The target is a BrxA/BrxB family bacilliredoxin from Rhodohalobacter.

Target sequence: MQFGFGVGPDTSWMREELTDLGVEELKTPEDVDRIMKEYNQGTMLMVINSVCGCAAGNARPAVGLSLEKAENKPNHMVTVFAGQDKEATARAREYFSEYPPSSPAFAFFVDGEIKAMIPRHRIEGRTKEEVAEDLLMVYNAFSGEDAE

Starting antibody Fv, numbered sequentially along each chain: VH: DVQLQESGPSLVKPSQTLSLTCSVTGDPRRILLLSWIRKFPGNRLEYMGYVFDAGTASYNPSLKSRISITRDTSKNQYYLDLNSVTTEDTATYYCANNYSGYWGQGTLVTVSA VL: DIVLTQSPATLSVTPGNSVSLSCRASQSVGSQFHWYQQKSHESPRLLIKAASTRASGIPSRFSGSGSGTDFTLSINSVETEDFGMYFCQQLRYGRSTFGGGTKLEIK

A model of the two together, with the target as the first chain:
Amino acid sequence: MQFGFGVGPDTSWMREELTDLGVEELKTPEDVDRIMKEYNQGTMLMVINSVCGCAAGNARPAVGLSLEKAENKPNHMVTVFAGQDKEATARAREYFSEYPPSSPAFAFFVDGEIKAMIPRHRIEGRTKEEVAEDLLMVYNAFSGEDAE
Amino acid sequence: DVQLQESGPSLVKPSQTLSLTCSVTGDPRRILLLSWIRKFPGNRLEYMGYVFDAGTASYNPSLKSRISITRDTSKNQYYLDLNSVTTEDTATYYCANNYSGYWGQGTLVTVSA
Amino acid sequence: DIVLTQSPATLSVTPGNSVSLSCRASQSVGSQFHWYQQKSHESPRLLIKAASTRASGIPSRFSGSGSGTDFTLSINSVETEDFGMYFCQQLRYGRSTFGGGTKLEIK
Repeated sequence: MQFGFGVGPDTSWMREELTDLGVEELKTPEDVDRIMKEYNQGTMLMVINSVCGCAAGNARPAVGLSLEKAENKPNHMVTVFAGQDKEATARAREYFSEYPPSSPAFAFFVDGEIKAMIPRHRIEGRTKEEVAEDLLMVYNAFSGEDAE
Repeated sequence: DVQLQESGPSLVKPSQTLSLTCSVTGDPRRILLLSWIRKFPGNRLEYMGYVFDAGTASYNPSLKSRISITRDTSKNQYYLDLNSVTTEDTATYYCANNYSGYWGQGTLVTVSA
Repeated sequence: DIVLTQSPATLSVTPGNSVSLSCRASQSVGSQFHWYQQKSHESPRLLIKAASTRASGIPSRFSGSGSGTDFTLSINSVETEDFGMYFCQQLRYGRSTFGGGTKLEIK
């Protein structure tokens, strides 16, 4: 399966790479607001999805690798698709407005508050294995009673 | 790859604040989380705490009232402040990335009157 | 906090012989566990990550085993450069902890 054929390629595969892992897709601002309210306890990974090559080669595969190795999985996993679901992405970014927009990216929430951000420049030029190690580090940092 | 190097004073008087800097060179993108760890005389290691590049920090409860770990992403530097030191704080101080096994060379800090 | 108990505290060995170092966690850490070597006046060196995966550049005489609460570092045919301190570390929880160390010394 190849991504990025010509102008306006089908992006369904890029979504399915995450939804097949159990990541819940947020397509509207209303979806984002609902999830931020419903998942305001525990840990949540938000994947800022993208059509770019580093999302395809690094970010999305790293999510899968991290879940294979995780002993402290996020309680919830969601995604917004930058450039495709623009209104949902913009709304999600309002919840972590102190960070510049970046895609692909990972935002990690604990009890409804942003605690870690992995922006594009920490994904681009790195292997999926290296990005997965960063995800595992985040999962572990915020597990247990000592997380703040 | 990436290199970590501690810098700061080697001698601090009791009751003062110990301040150290960790400088990251090479590829700083490899450091998402930076930890401070110290080794006491007698070879006991103590994990002091960490900070994410994004600024979230966590501290060893035994130090929580005295410790601050911060960073300046524009300089690729991380900082340790340990307040109200005593002679029991004499140790070699390391900055490190736990998960990847990157460690600085360490800097010996002696707390003495 | 998770307490890691290393044993023995000191292990005397003649070069060429094989040894095992033990580390026990007070509660399960799964495989989120590292072994380090530290020689005099050097920084800790990662030997084994994730309980059993040898770090890059580490000789094959080093191996790690175990999961959960009981972990073992094995050194087959100890060489003179292997003497020094060995530490275990748990990484399952973000605020990591270290064992008290095992000193490997020449007999």

All structures and outcomes here are computed, so they are predictions about binding and not measurements.

## Round 1

The heavy-chain substitutions are I31W, S58G and Y99K. Ile31 makes a backbone hydrogen bond to target Arg122, Ser58 has no stable contact, and heavy-chain Tyr99 rests against target Leu136 and Met137.

The modelled interface deteriorates sharply, leaving no reliable binding geometry. Lysine may suit that hydrophobic patch poorly, but its effect cannot be separated from the others.

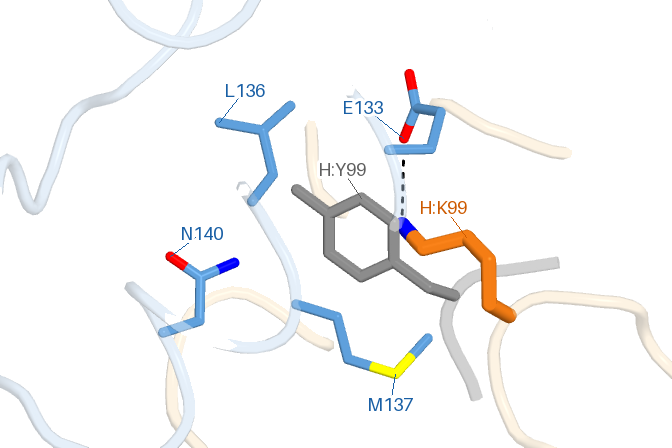
Heavy-chain Y99K, with the old side chain gray, the new one orange, and target Glu133, Leu136, Met137 and Asn140 blue. These views use one predicted model apiece and draw its polar contacts as dashes; the discussion ignores those that don't recur across predictions.

## Round 2

Heavy-chain R30G and T56S accompany light-chain R95P. Arg30 forms a salt bridge with target Glu130 near the like-charged Arg126. Thr56 bonds to the target's Lys115 backbone and touches Phe142, while Arg95 has no lasting partner.

The modelled interface deteriorates, so the start remains the parent sequence. Gly30 and Ser56 only graze the target, Pro95 stays unengaged, and light-chain backbone bonds to target Asn140 and Asn72 disappear. Proline may distort CDR-L3, compounding the lost salt bridge.

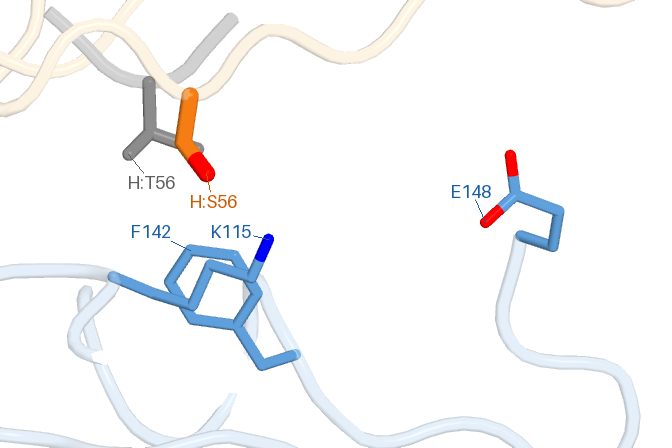
Heavy-chain T56S beside target Lys115, Phe142 and Glu148.

## Round 3

Heavy-chain A54S changes a CDR-H2 alanine lying against target Tyr99.

The modelled interface improves, and A54S enters the parent sequence. Serine keeps that contact and adds a hydrogen bond to the target's Lys115 backbone, the likely source of the gain.

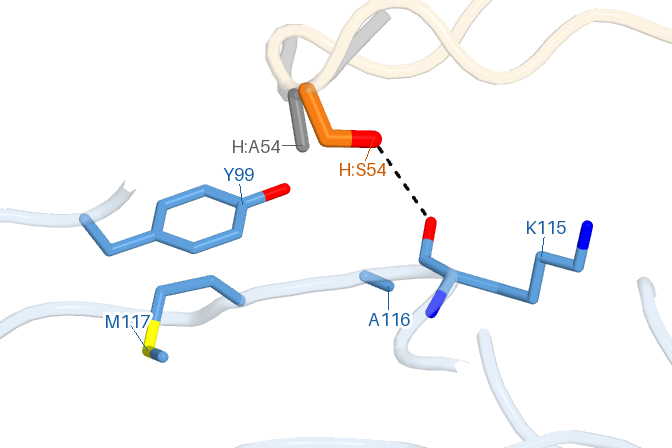
Heavy-chain A54S with target Tyr99, Lys115, Ala116 and Met117.

## Round 4

Heavy-chain L33I alters a CDR-H1 leucine that meets Met137 on a target helix.

The substitution is dropped because the modelled interface deteriorates. Isoleucine still reaches Met137, but contacts elsewhere with target Leu136, Glu71 and Ser143 are lost. Branching closer to the backbone may shift how the antibody sits.

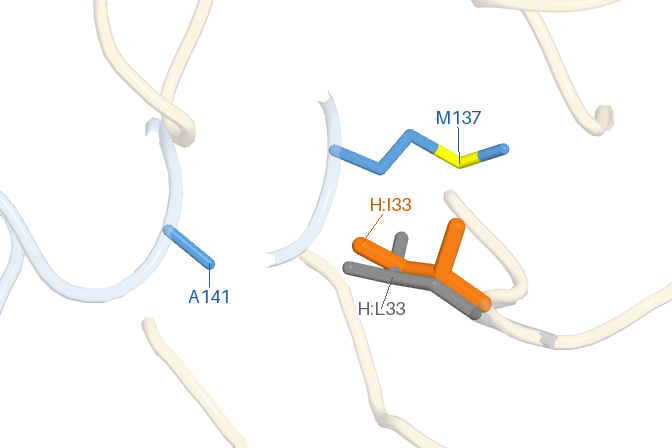
Heavy-chain L33I near target Met137 and Ala141.

## Round 5

Light-chain V29K replaces a CDR-L1 valine that only brushes target Glu71.

The modelled interface deteriorates severely, and valine stays. Lysine gains a salt bridge to target Glu145, while packing against target Ala141, Leu136 and Glu71 is lost elsewhere. Valine may support the loop's shape in a way a long, charged side chain cannot.

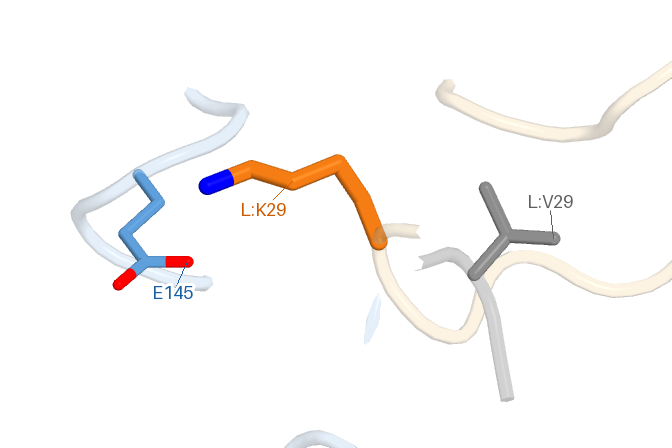
Light-chain V29K with target Glu145.

## Round 6

Heavy-chain L33R and N97R join light-chain G94R. Leu33 contacts target Met137, Asn97 skims it, and Gly94 shares a backbone hydrogen bond with target Asn140.

A large deterioration of the modelled interface rules out this set, and the antibody has no dependable placement. The arginines plausibly bring too much bulk and charge to a partly hydrophobic helix face.

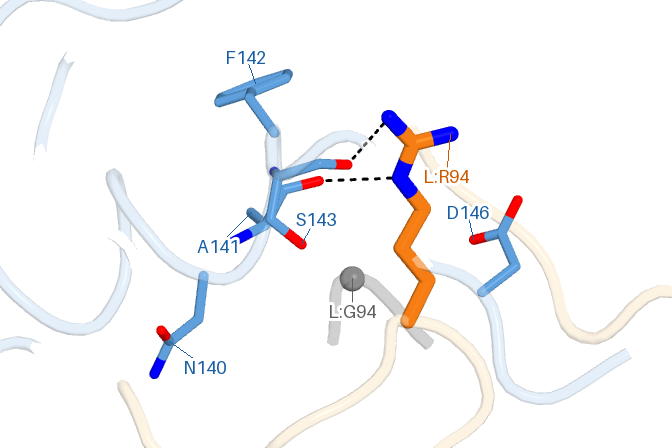
Light-chain G94R near target Asn140, Ala141, Phe142, Ser143 and Asp146.

## Round 7

Heavy-chain S54W comes with light-chain L91Y and R92K. Ser54 contacts target Tyr99 and Lys115. In CDR-L3, the Leu91 backbone bonds to target Asn140, and Arg92 engages target Glu71, Asn72 and Ser143.

Together they improve the modelled interface, and all are carried forward. Trp54 keeps the Lys115 bond and leans on target Ala116, Tyr91 keeps the Asn140 bond, and Lys92 retains only a backbone bond to Asn72. These contacts do not readily explain the gain.

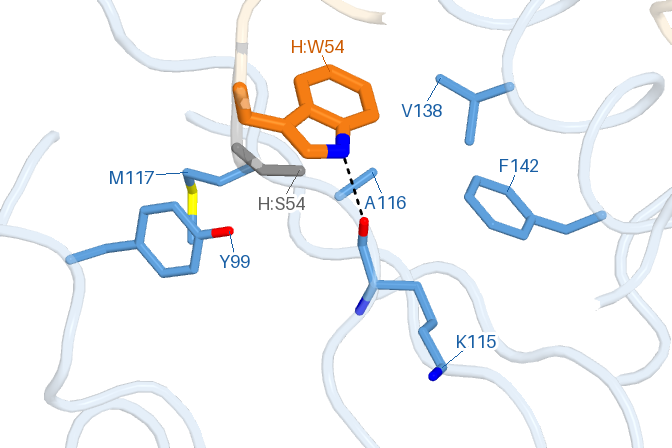
Heavy-chain S54W among target Tyr99, Lys115, Ala116 and Phe142.

## Round 8

Heavy-chain W54S removes the tryptophan touching target Lys115 and Ala116.

The modelled interface is essentially unchanged, and the parent sequence keeps Trp54. Serine again contacts target Tyr99 and bonds to the Lys115 backbone. Since tryptophan appears dispensable, the previous gain probably comes from one or both light-chain substitutions.

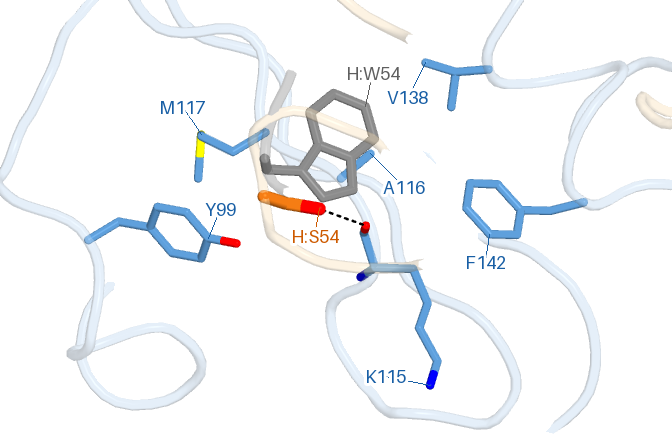
Heavy-chain W54S among target Tyr99, Lys115, Ala116 and Phe142.

## Round 9

Heavy-chain W54M is paired with light-chain Y93N. Trp54 meets target Lys115 and Ala116, while Tyr93 lies against target Gly144.

The modelled interface improves, and both join the parent sequence. Met54 fits against target Tyr99, Met117 and Pro119, and the heavy-chain Met54 and Thr56 backbones pair with the target strand at Met117 and Lys115. Asn93 hydrogen-bonds to target Ser143 and the Gly144 backbone. Either the strand pairing or the amide's fit to this polar loop could be responsible.

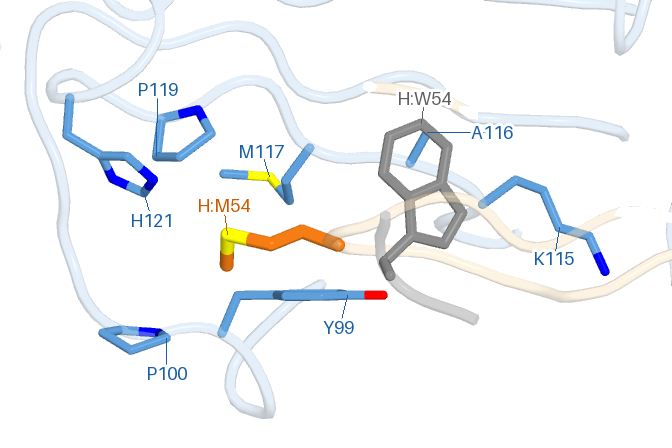
Heavy-chain W54M with target Tyr99, Lys115, Met117 and Pro119.

## Round 10

Heavy-chain L32D and A57Y are combined with light-chain G94L. Leu32 nestles among target Ile118, Arg122, Asp134 and Met137. The backbones of Ala57 and Gly94 bond to target Glu148 and Asn140, respectively.

Here the modelled interface deteriorates, and none is kept. Tyr57 adds contacts with Glu148 and Leu94 touches target Asn140 and Ala141, but Asp32 disengages. A carboxylate near hydrophobic side chains and target Asp134 is a likely cost, though it is not tested alone.

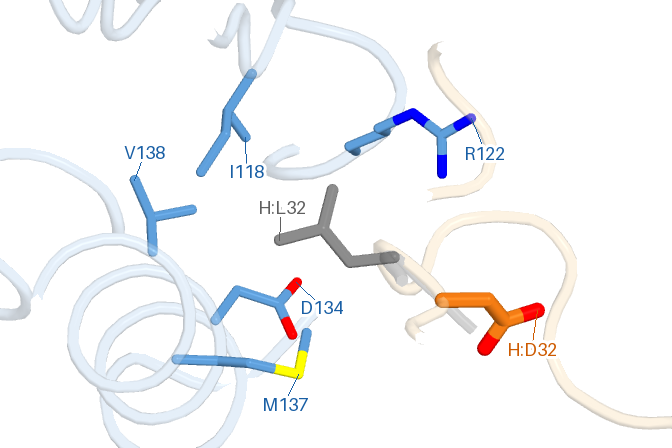
Heavy-chain L32D amid target Ile118, Arg122, Asp134, Met137 and Val138.

## Round 11

Heavy-chain A57R and light-chain G94I revisit the residues whose backbones bond to target Glu148 and Asn140.

The modelled interface holds roughly level, so the parent sequence stands. Arg57 loses steady contact, while Ile94 keeps a bond to Asn140 and sits against it and target Ala141. Added packing may offset the loss, or the Glu148 bond may matter little.

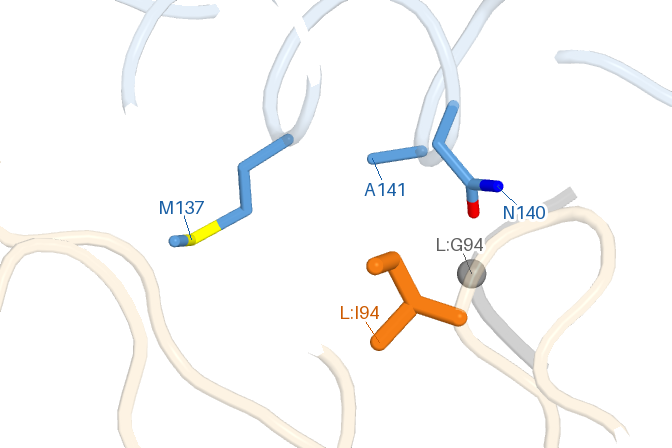
Light-chain G94I beside target Met137, Asn140 and Ala141.

## Round 12

The heavy-chain substitutions are R29S and Y50S. Arg29 hydrogen-bonds to the target backbone at His121 and Glu124, lies along Arg126, and bonds to Arg122 through its own backbone. Tyr50 lightly touches target Ala141, Phe142 and Ala147.

The modelled interface deteriorates greatly, and both are discarded. Ser29 retains only the Arg122 bond, and Ser50 has no stable contact. Serine is probably too short to replace arginine's reach, and removing the tyrosine ring may leave a gap.

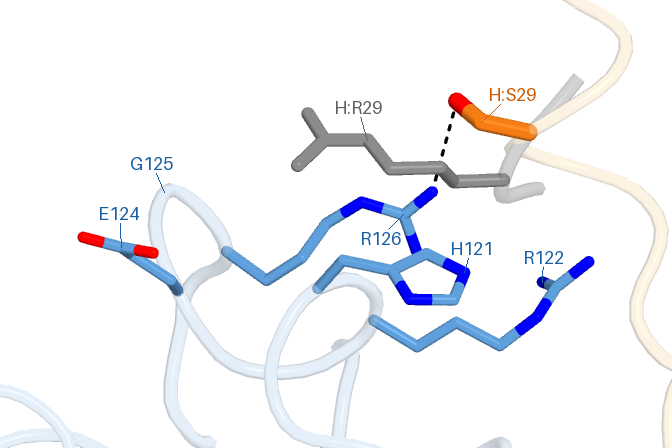
Heavy-chain R29S with target His121, Arg122, Glu124, Gly125 and Arg126.

## Round 13

Light-chain Y91S and N93L change CDR-L3, where Tyr91 makes a backbone bond to target Asn140 and Asn93 bonds to target Ser143 and Gly144.

With this pair the modelled interface deteriorates, and neither is retained. Both new residues make only glancing contact. Leucine cannot reproduce the amide's hydrogen bonds, and serine may support the loop less well than tyrosine.

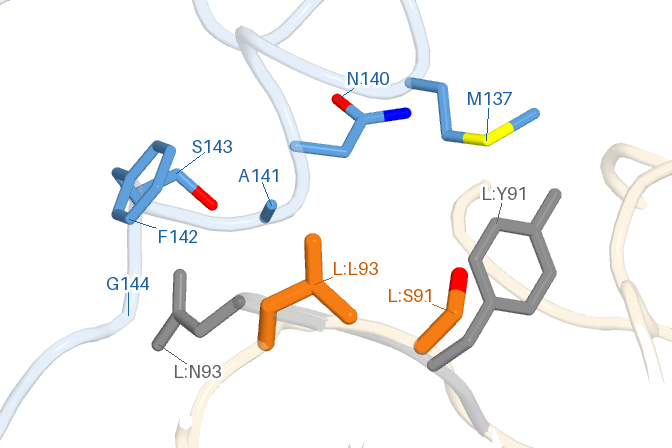
Light-chain N93L and Y91S near target Asn140, Ser143 and Gly144.

## Round 14

Light-chain G94S adds a small side chain where glycine's backbone bonds to target Asn140.

There is no appreciable change in the modelled interface, and glycine remains. Ser94 bonds to Asn140 and touches target Ala141, while light-chain Asn93 takes up a backbone bond to Asn140. The loop seems able to hold this residue in alternative ways.

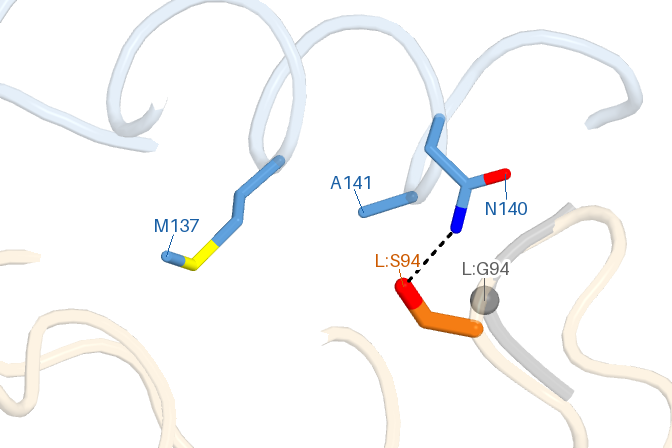
Light-chain G94S beside target Met137, Asn140 and Ala141.

## Round 15

Heavy-chain M54S accompanies light-chain S31R. Met54 contacts target Tyr99, Met117 and Pro119, and the Ser31 backbone bonds to target Glu71.

The modelled interface stays about even, and the parent sequence is retained. Ser54 bonds to the target's Lys115 backbone, and Arg31 preserves the Glu71 bond. Unless arginine masks a loss, methionine adds little over serine, which tentatively points to light-chain Asn93 for the gain in round 9.

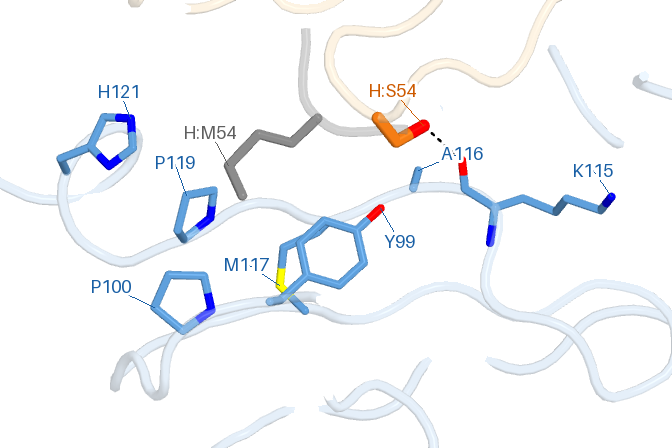
Heavy-chain M54S with target Tyr99, Lys115, Met117 and Pro119.

## Round 16

Heavy-chain L33F and Y50T replace the leucine against target Met137 and the tyrosine skirting target Ala141, Phe142 and Ala147.

The modelled interface deteriorates steeply, with no trustworthy docking arrangement, and both are rejected. Phenylalanine may crowd a site shaped for leucine, while threonine may remove support that the tyrosine ring provides.

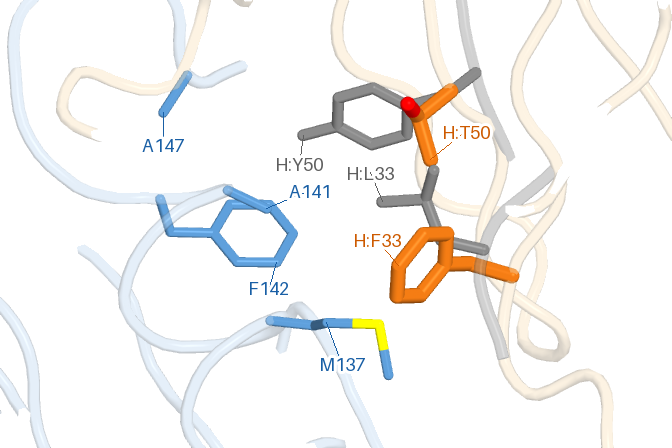
Heavy-chain L33F and Y50T near target Met137, Ala141, Phe142 and Ala147.

## Resulting design

The best design carries heavy-chain A54M and light-chain L91Y, R92K and Y93N. Its modelled interface improves greatly on the start and is confidently predicted.

Final sequence: VH: DVQLQESGPSLVKPSQTLSLTCSVTGDPRRILLLSWIRKFPGNRLEYMGYVFDMGTASYNPSLKSRISITRDTSKNQYYLDLNSVTTEDTATYYCANNYSGYWGQGTLVTVSA VL: DIVLTQSPATLSVTPGNSVSLSCRASQSVGSQFHWYQQKSHESPRLLIKAASTRASGIPSRFSGSGSGTDFTLSINSVETEDFGMYFCQQYKNGRSTFGGGTKLEIK

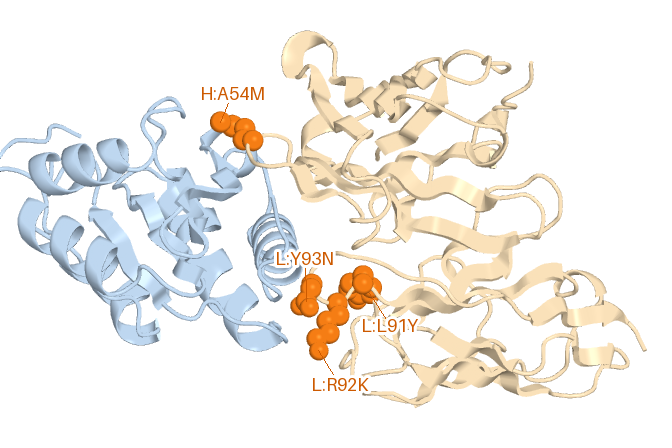
The whole final complex, with the target pale blue, the binder pale orange, and side chains that differ from the start as orange spheres.

The predictions favor hydrophobic cover for the target helix around Leu136, Met137, Val138, Ala141 and Phe142, supplied by heavy-chain Leu32, Leu33, Phe52 and Tyr99. Shape appears important, since even isoleucine at heavy-chain 33 fares worse. Beside this patch, they favor charged heavy-chain residues: Arg29 reaching the target backbone at His121 and Glu124, Arg30 pairing with target Glu130, and Asp53 with target Arg122. Most of these assignments rest on contacts or combined substitutions.

At the edges, the predictions favor hydrogen bonding. Heavy-chain 54 accepts serine, tryptophan or methionine, each bonding to the target strand at Lys115 or Met117. CDR-L3 does best with light-chain Tyr91 and Lys92 together and a polar Asn93 facing target Ser143 and Gly144. Light-chain 94 holds target Asn140 comparably as glycine or serine.

The predictions argue against putting charge on the hydrophobic patch, shortening heavy-chain Arg29 and Tyr50 together, or trading light-chain Val29 for lysine, even though that creates a salt bridge.